Biochemist: What surface of the target does this nanobody cover?

Structural biologist: A largely helical patch, rich in charged side chains, and its neighboring loops on a type IV Mrr restriction endonuclease domain protein from Caudoviricetes. Every structure and outcome here is computed, not measured.

Biochemist: We number each chain sequentially, without an antibody scheme.

The target is: MSKSKAKGTAFETLIVGYLKDTYPNVERRTLSGVHDKGDIAGTNKKLIWECKDHKTLNFSGWLKEAEVERGNANAEYGIVVAKRRGHGDAGAQYAVLTLEALVQLLKKAGLV

The starting binder is: EVQLVESGGGLVQAGGSLRLSCVASGITDSLGSRAWYRQPPGNERDWVATITGGETYYADSVKGRFTVSRDNAKNTLYLQMNSLEPEDTATYYCWDGANNIWGQGTLVTVSS

The two are predicted to dock like this:
Amino acid sequence: MSKSKAKGTAFETLIVGYLKDTYPNVERRTLSGVHDKGDIAGTNKKLIWECKDHKTLNFSGWLKEAEVERGNANAEYGIVVAKRRGHGDAGAQYAVLTLEALVQLLKKAGLV
Amino acid sequence: EVQLVESGGGLVQAGGSLRLSCVASGITDSLGSRAWYRQPPGNERDWVATITGGETYYADSVKGRFTVSRDNAKNTLYLQMNSLEPEDTATYYCWDGANNIWGQGTLVTVSS
Repeated sequence: MSKSKAKGTAFETLIVGYLKDTYPNVERRTLSGVHDKGDIAGTNKKLIWECKDHKTLNFSGWLKEAEVERGNANAEYGIVVAKRRGHGDAGAQYAVLTLEALVQLLKKAGLV
Repeated sequence: EVQLVESGGGLVQAGGSLRLSCVASGITDSLGSRAWYRQPPGNERDWVATITGGETYYADSVKGRFTVSRDNAKNTLYLQMNSLEPEDTATYYCWDGANNIWGQGTLVTVSS
């Protein structure tokens, strides 16, 4: 049971609202599938999103969670979206990947 | 050129063990992500296990039964599969994250 359930829900809603301009069917993932595929559904089946709104940043632990979720979803990328203190706009939040994952995205984008 | 070649598949009785190997040619970054996936007959490819830098991650369905490891001197990724069950029947593929490259697969058949 998440101790940050109410904060996590509000943060997930903020991120969903931002992503809707790019992914019209994006929504918060229901708790009925609790293990396994991240906090946000309806973007691209190759992406999973793990949203974190905590006072203390724990990128290492969150990336471990995202890797398991990525694998269980058979996705290509596990993305941590983390609350950035002092910044209310959704687009200003941290997006955290491993360097390897970022380099693969840069290759797909033609920036290498 | 990086290529991955799996071996070690075969027919095994339920309850048995098998070790798969995946040899990388063309020498890649030994600290990058390597993973095993499997494709059961008539189904999509499912994630099995990942090794990154020495950290290992497993799908829930194989935890405690399968162990991923690698020998960097031999550029070889291993999957030790114990307590095999008929639902483990699949073609097993290795994957290299740094290059986003797949092997050809090795078939594992578990009979009851």

Is the binder's threonine 50 to arginine mutation predicted to strengthen binding?

Structural biologist: No, predicted binding is weaker. Thr50, in CDR2, hydrogen-bonds to and rests against the target's Glu67. Arginine yields no reliable pose; it may be too long here, despite its complementary charge.

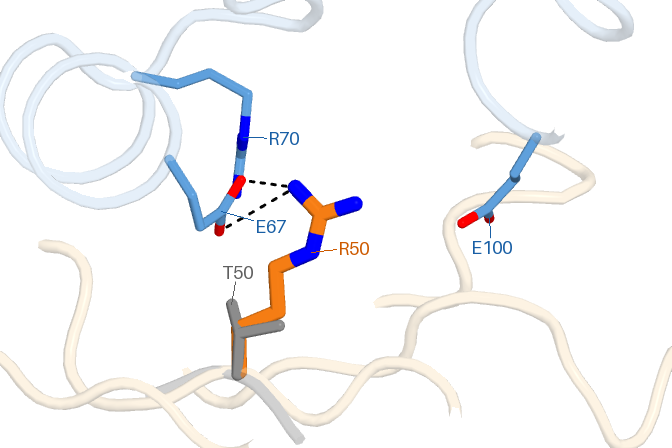
Threonine 50 to arginine near target Glu67, Arg70 and Glu100, with the old side chain gray, the new orange and target residues blue. In every panel, a dashed line is a polar contact in that particular model; the text goes by what most predictions agree on, which may be fewer bonds.

Biochemist: Do glycine 32 to aspartate, threonine 50 to serine and asparagine 99 to tyrosine together help or hinder?

Structural biologist: They are a major predicted liability. In the reference, our best design so far, Gly32 grazes the target's Glu100, Thr50 bonds to its Glu67, and Asn99 brushes its Gln104. The variant cannot be placed confidently, and no single mutation can be blamed.

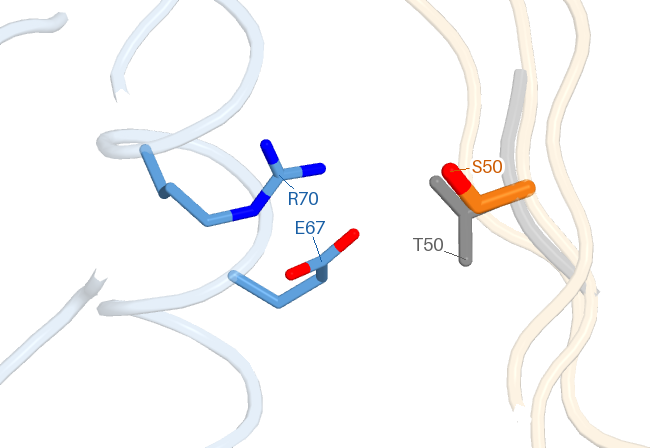
Threonine 50 to serine, overlaid on the reference pose, near target Glu67 and Arg70.

Biochemist: Does serine 33 to asparagine hurt?

Structural biologist: Yes, predicted binding suffers badly. Ser33, in CDR1, hydrogen-bonds to the target's Glu100 through both backbone and hydroxyl. Asparagine gives no dependable pose, perhaps because its longer amide cannot reproduce that geometry.

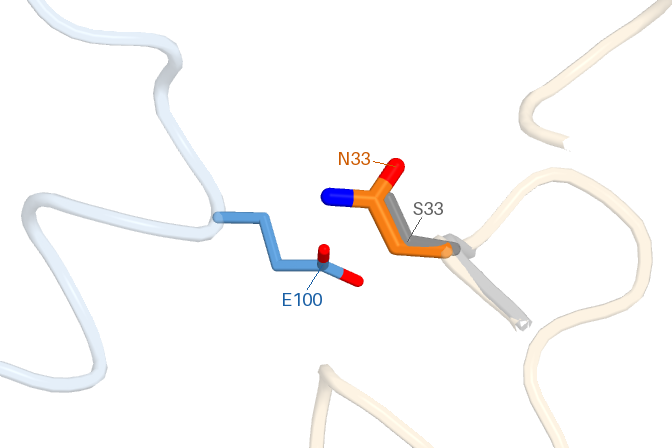
Serine 33 to asparagine, overlaid on the reference pose, near target Glu100.

Biochemist: Is glycine 97 to tyrosine tolerated?

Structural biologist: Yes, and predicted affinity improves. Gly97, in CDR3, offers a backbone hydrogen bond to the target's Gln104. Tyrosine lies against the target's Glu100 and Ala101 and hydrogen-bonds to its Glu76 backbone. Filling that space apparently outweighs losing the binder's Ala98 backbone bonds to target Glu100 and Gln104. This becomes the reference.

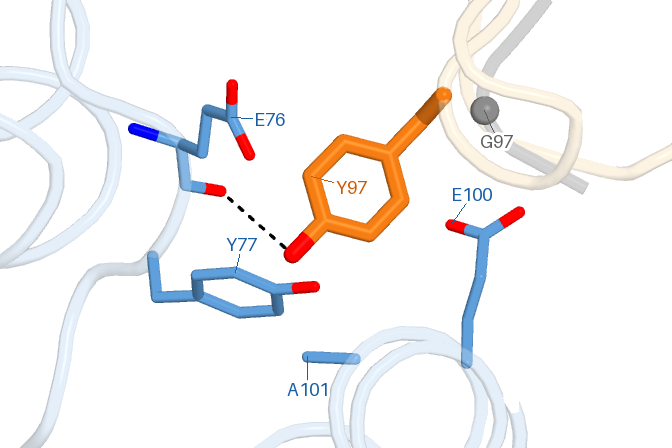
Glycine 97 to tyrosine among target Glu76, Tyr77, Glu100 and Ala101.

Biochemist: Up, down or flat for the binder's asparagine 100 to threonine?

Structural biologist: Sharply down, in the prediction. This CDR3 asparagine only skims the target's Gln104 and Lys108, yet threonine leaves the pose uncertain. Such light contacts don't explain the drop.

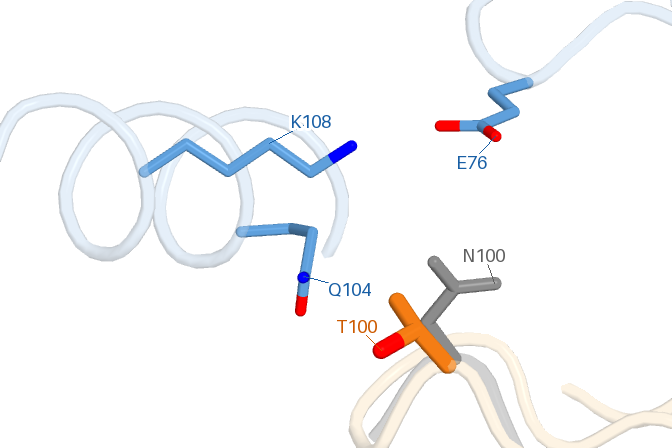
Asparagine 100 to threonine, overlaid on the reference pose, near target Glu76, Gln104 and Lys108.

Biochemist: Is serine 33 to proline expected to bind more strongly?

Structural biologist: No, it is expected to bind far more weakly, with no trustworthy pose. Proline has neither a hydroxyl nor a backbone NH, so it presumably forfeits both of serine's bonds to the target's Glu100.

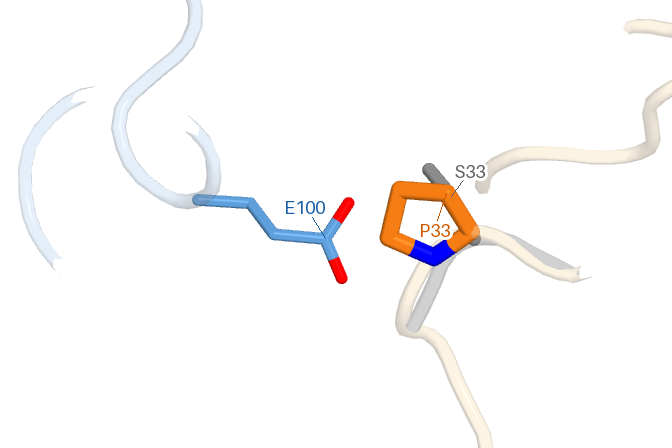
Serine 33 to proline, overlaid on the reference pose, near target Glu100.

Biochemist: Is tyrosine 57 to phenylalanine an improvement or a liability?

Structural biologist: A predicted improvement. This CDR2 ring keeps its contacts with the target's Lys64 and Glu67 and adds Val68. The hydroxyl had no hydrogen bond to the target, so a nonpolar ring may better suit valine and the carbon stems of those charged residues. Phe57 joins the reference.

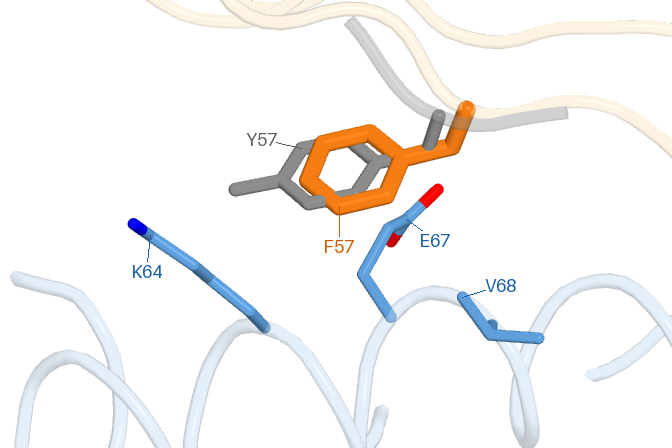
Tyrosine 57 to phenylalanine beside target Lys64, Glu67 and Val68.

Biochemist: Do threonine 50 to serine, glutamate 55 to aspartate and alanine 59 to valine together hurt?

Structural biologist: No, they help predicted binding. Ser50 keeps the hydrogen bond to the target's Glu67, and Asp55 the salt bridge to its Lys64, though both shed their packing. Val59 just reaches the target's Asn72, where alanine had no steady contact. The credit can't be divided, and all three enter the reference.

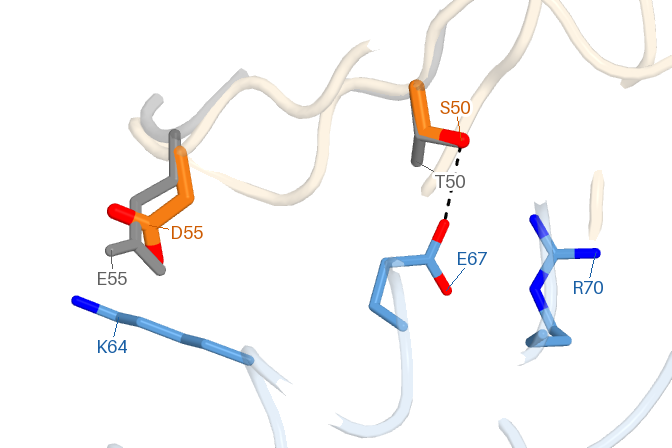
Threonine 50 to serine and glutamate 55 to aspartate near target Lys64, Glu67 and Arg70.

Biochemist: Is aspartate 29 to arginine tolerated?

Structural biologist: Yes, with predicted affinity about unchanged. Asp29, in CDR1, sits near the like-charged Glu100 of the target. Arginine removes that pairing but finds no lasting partner, suggesting the repulsion costs little. The reference keeps aspartate.

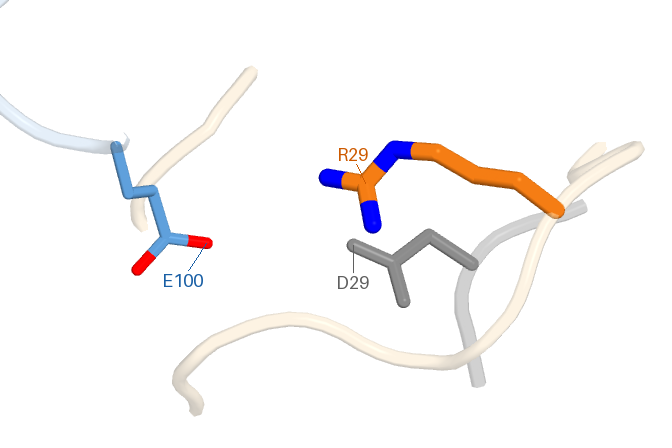
Aspartate 29 to arginine near target Glu100.

Biochemist: Which way do serine 50 to lysine, aspartate 55 to glutamate and alanine 98 to lysine move binding together?

Structural biologist: Far down, as modelled. Lys50 trades a hydrogen bond for a salt bridge with the target's Glu67, but approaches its positive Arg70. Glu55 still pairs with target Lys64, and Lys98's backbone bonds to target Lys107. Despite further new contacts, the binder's Tyr37, Trp47 and Tyr97 lose their links to target Arg70, Asn72 and Glu76, respectively. That disruption may explain the loss, but no mutation is isolated.

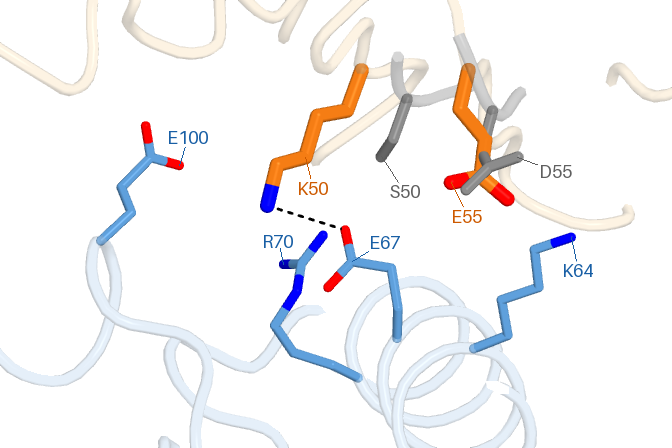
Serine 50 to lysine and aspartate 55 to glutamate near target Lys64, Glu67, Arg70 and Glu100.

Biochemist: Is serine 50 to threonine predicted to bind more strongly?

Structural biologist: No, the prediction is comparable. Both hydroxyls bond to the target's Glu67, and threonine's extra packing there brings no evident benefit. The earlier gain therefore probably came from binder position 55, 59 or both. Serine stays.

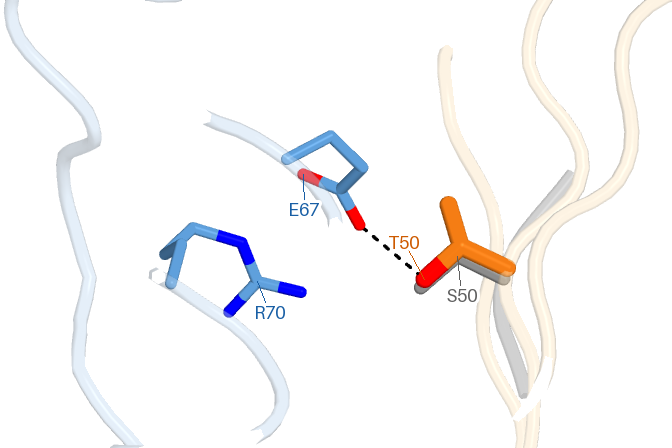
Serine 50 to threonine beside target Glu67 and Arg70.

Biochemist: Does aspartate 55 to glutamine help, or is it a liability?

Structural biologist: It's a predicted liability. Neutral glutamine touches the target's Lys64 but cannot keep the salt bridge, and the binder's Phe57 loses contact with target Val68. The negative charge seems to matter.

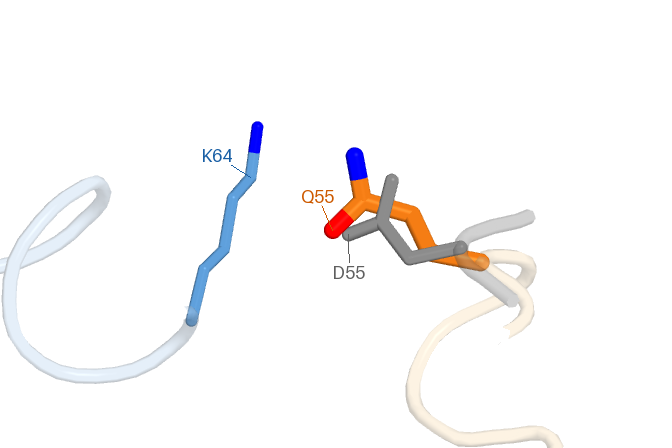
Aspartate 55 to glutamine beside target Lys64.

Biochemist: Does phenylalanine 57 to tryptophan hurt?

Structural biologist: Yes, it hurts modelled binding. Tryptophan still lies against the target's Lys64, Glu67 and Val68, and even hydrogen-bonds to the Lys64 backbone. The contacts don't account for the loss; the larger ring may fit less comfortably.

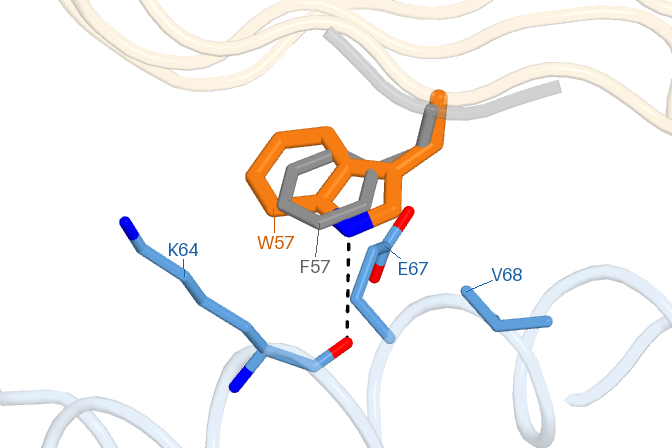
Phenylalanine 57 to tryptophan beside target Lys64, Glu67 and Val68.

Biochemist: Are glycine 32 to aspartate, tyrosine 97 to phenylalanine and asparagine 100 to glutamine tolerated together?

Structural biologist: No, predicted affinity falls steeply, and no convincing pose emerges. Asp32 could repel the target's Glu100, Phe97 lacks the hydroxyl for bonding to its Glu76 backbone, and the binder's Gln100 alters a light contact with target Gln104 and Lys108. Both variants containing Asp32 fare very poorly, but neither tests it alone.

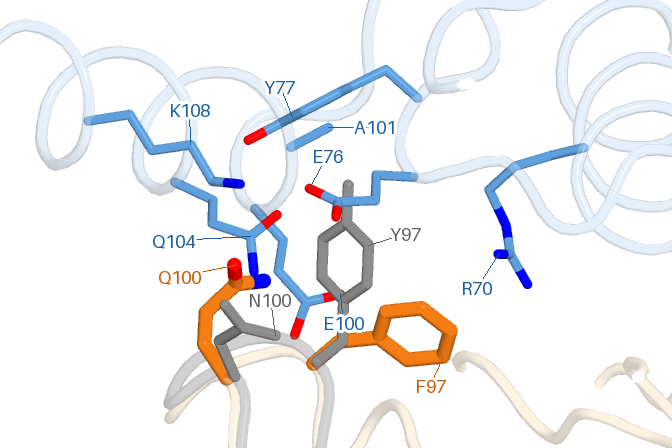
Tyrosine 97 to phenylalanine and asparagine 100 to glutamine, overlaid on the reference pose, near target residues including Glu76, Glu100, Gln104 and Lys108.

Biochemist: Up, down or flat for serine 33 to isoleucine?

Structural biologist: Down, in the prediction. Isoleucine keeps the backbone bond to the target's Glu100 but loses the side-chain one. With asparagine and proline also unfavorable, this site appears to want a small hydroxyl.

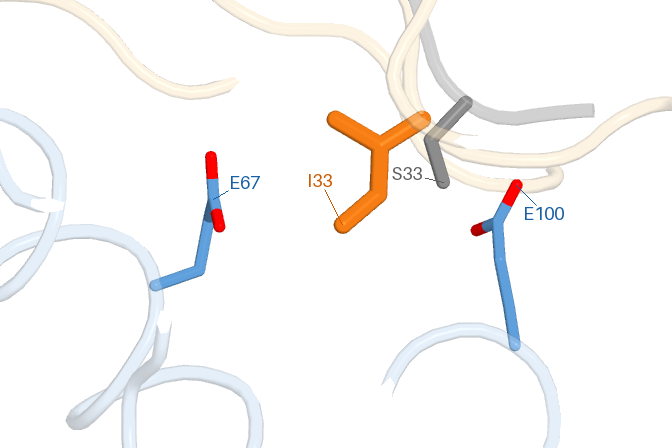
Serine 33 to isoleucine near target Glu67 and Glu100.

Biochemist: Is phenylalanine 57 to leucine expected to bind more strongly?

Structural biologist: No, expected binding is much weaker. Leucine touches the same target residues, Lys64, Glu67 and Val68. The binder's Trp47 exchanges target Asn72 for Val68, while its Arg45 and Ser50 gain contacts. None of this clearly explains the drop, though a flat ring may cover the helix better than a branched chain.

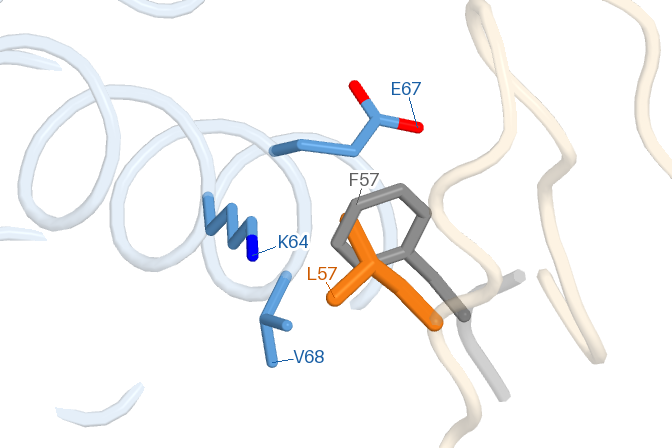
Phenylalanine 57 to leucine beside target Lys64, Glu67 and Val68.

Biochemist: Is phenylalanine 57 to tyrosine a gain or a liability?

Structural biologist: A predicted liability, consistent with the earlier reverse mutation. This time tyrosine reaches the target's Val68 as well as Lys64 and Glu67, so that contact alone cannot explain phenylalanine's advantage. An unpaired hydroxyl remains a plausible cost.

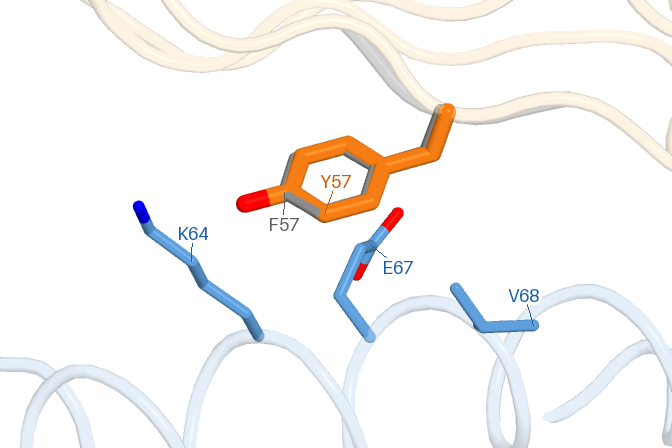
Phenylalanine 57 to tyrosine beside target Lys64, Glu67 and Val68.

Biochemist: Which design comes out best overall?

Structural biologist: The one carrying Ser50, Asp55, Phe57, Val59 and Tyr97. Its predicted binding is far better than the starting design's, and its interface is modelled with confidence.

Its sequence is: EVQLVESGGGLVQAGGSLRLSCVASGITDSLGSRAWYRQPPGNERDWVASITGGDTFYVDSVKGRFTVSRDNAKNTLYLQMNSLEPEDTATYYCWDYANNIWGQGTLVTVSS

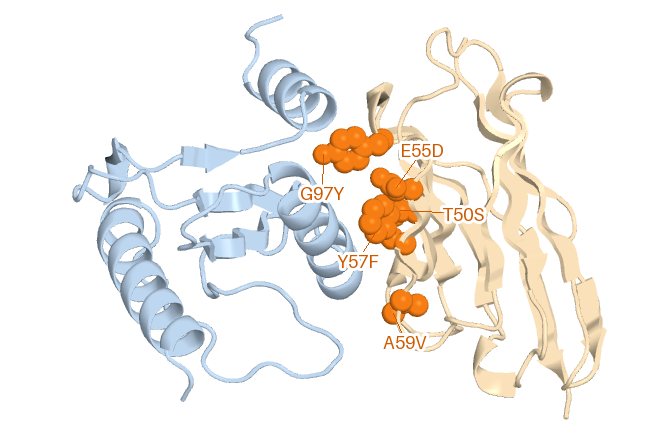
The final complex, with the target pale blue, the binder pale orange and side chains that differ from the start as orange spheres.

Biochemist: What does this target want from a binder?

Structural biologist: The predictions favor serine at binder position 33 for the target's Glu100, serine or threonine at 50 for its Glu67, and an acid at 55 for its Lys64. They favor phenylalanine at 57 across target Lys64, Glu67 and Val68, and tyrosine at 97 against target Glu100, Ala101 and Gln104, bonding to the Glu76 backbone.

The binder's framework also contributes, though it was never varied: Tyr37 bonds to target Arg70, Asp46 and Trp47 bond to target Asn74, and Trp47 covers target Gly71 and Asn72.

On the binder, the predictions argue against replacing Ser33 or Phe57, neutralizing position 55, putting long basic side chains at 50, or changing Asn100 to threonine. Aspartate at 32 is suspect but unproven, and reversing the charge at 29 offers no evident gain.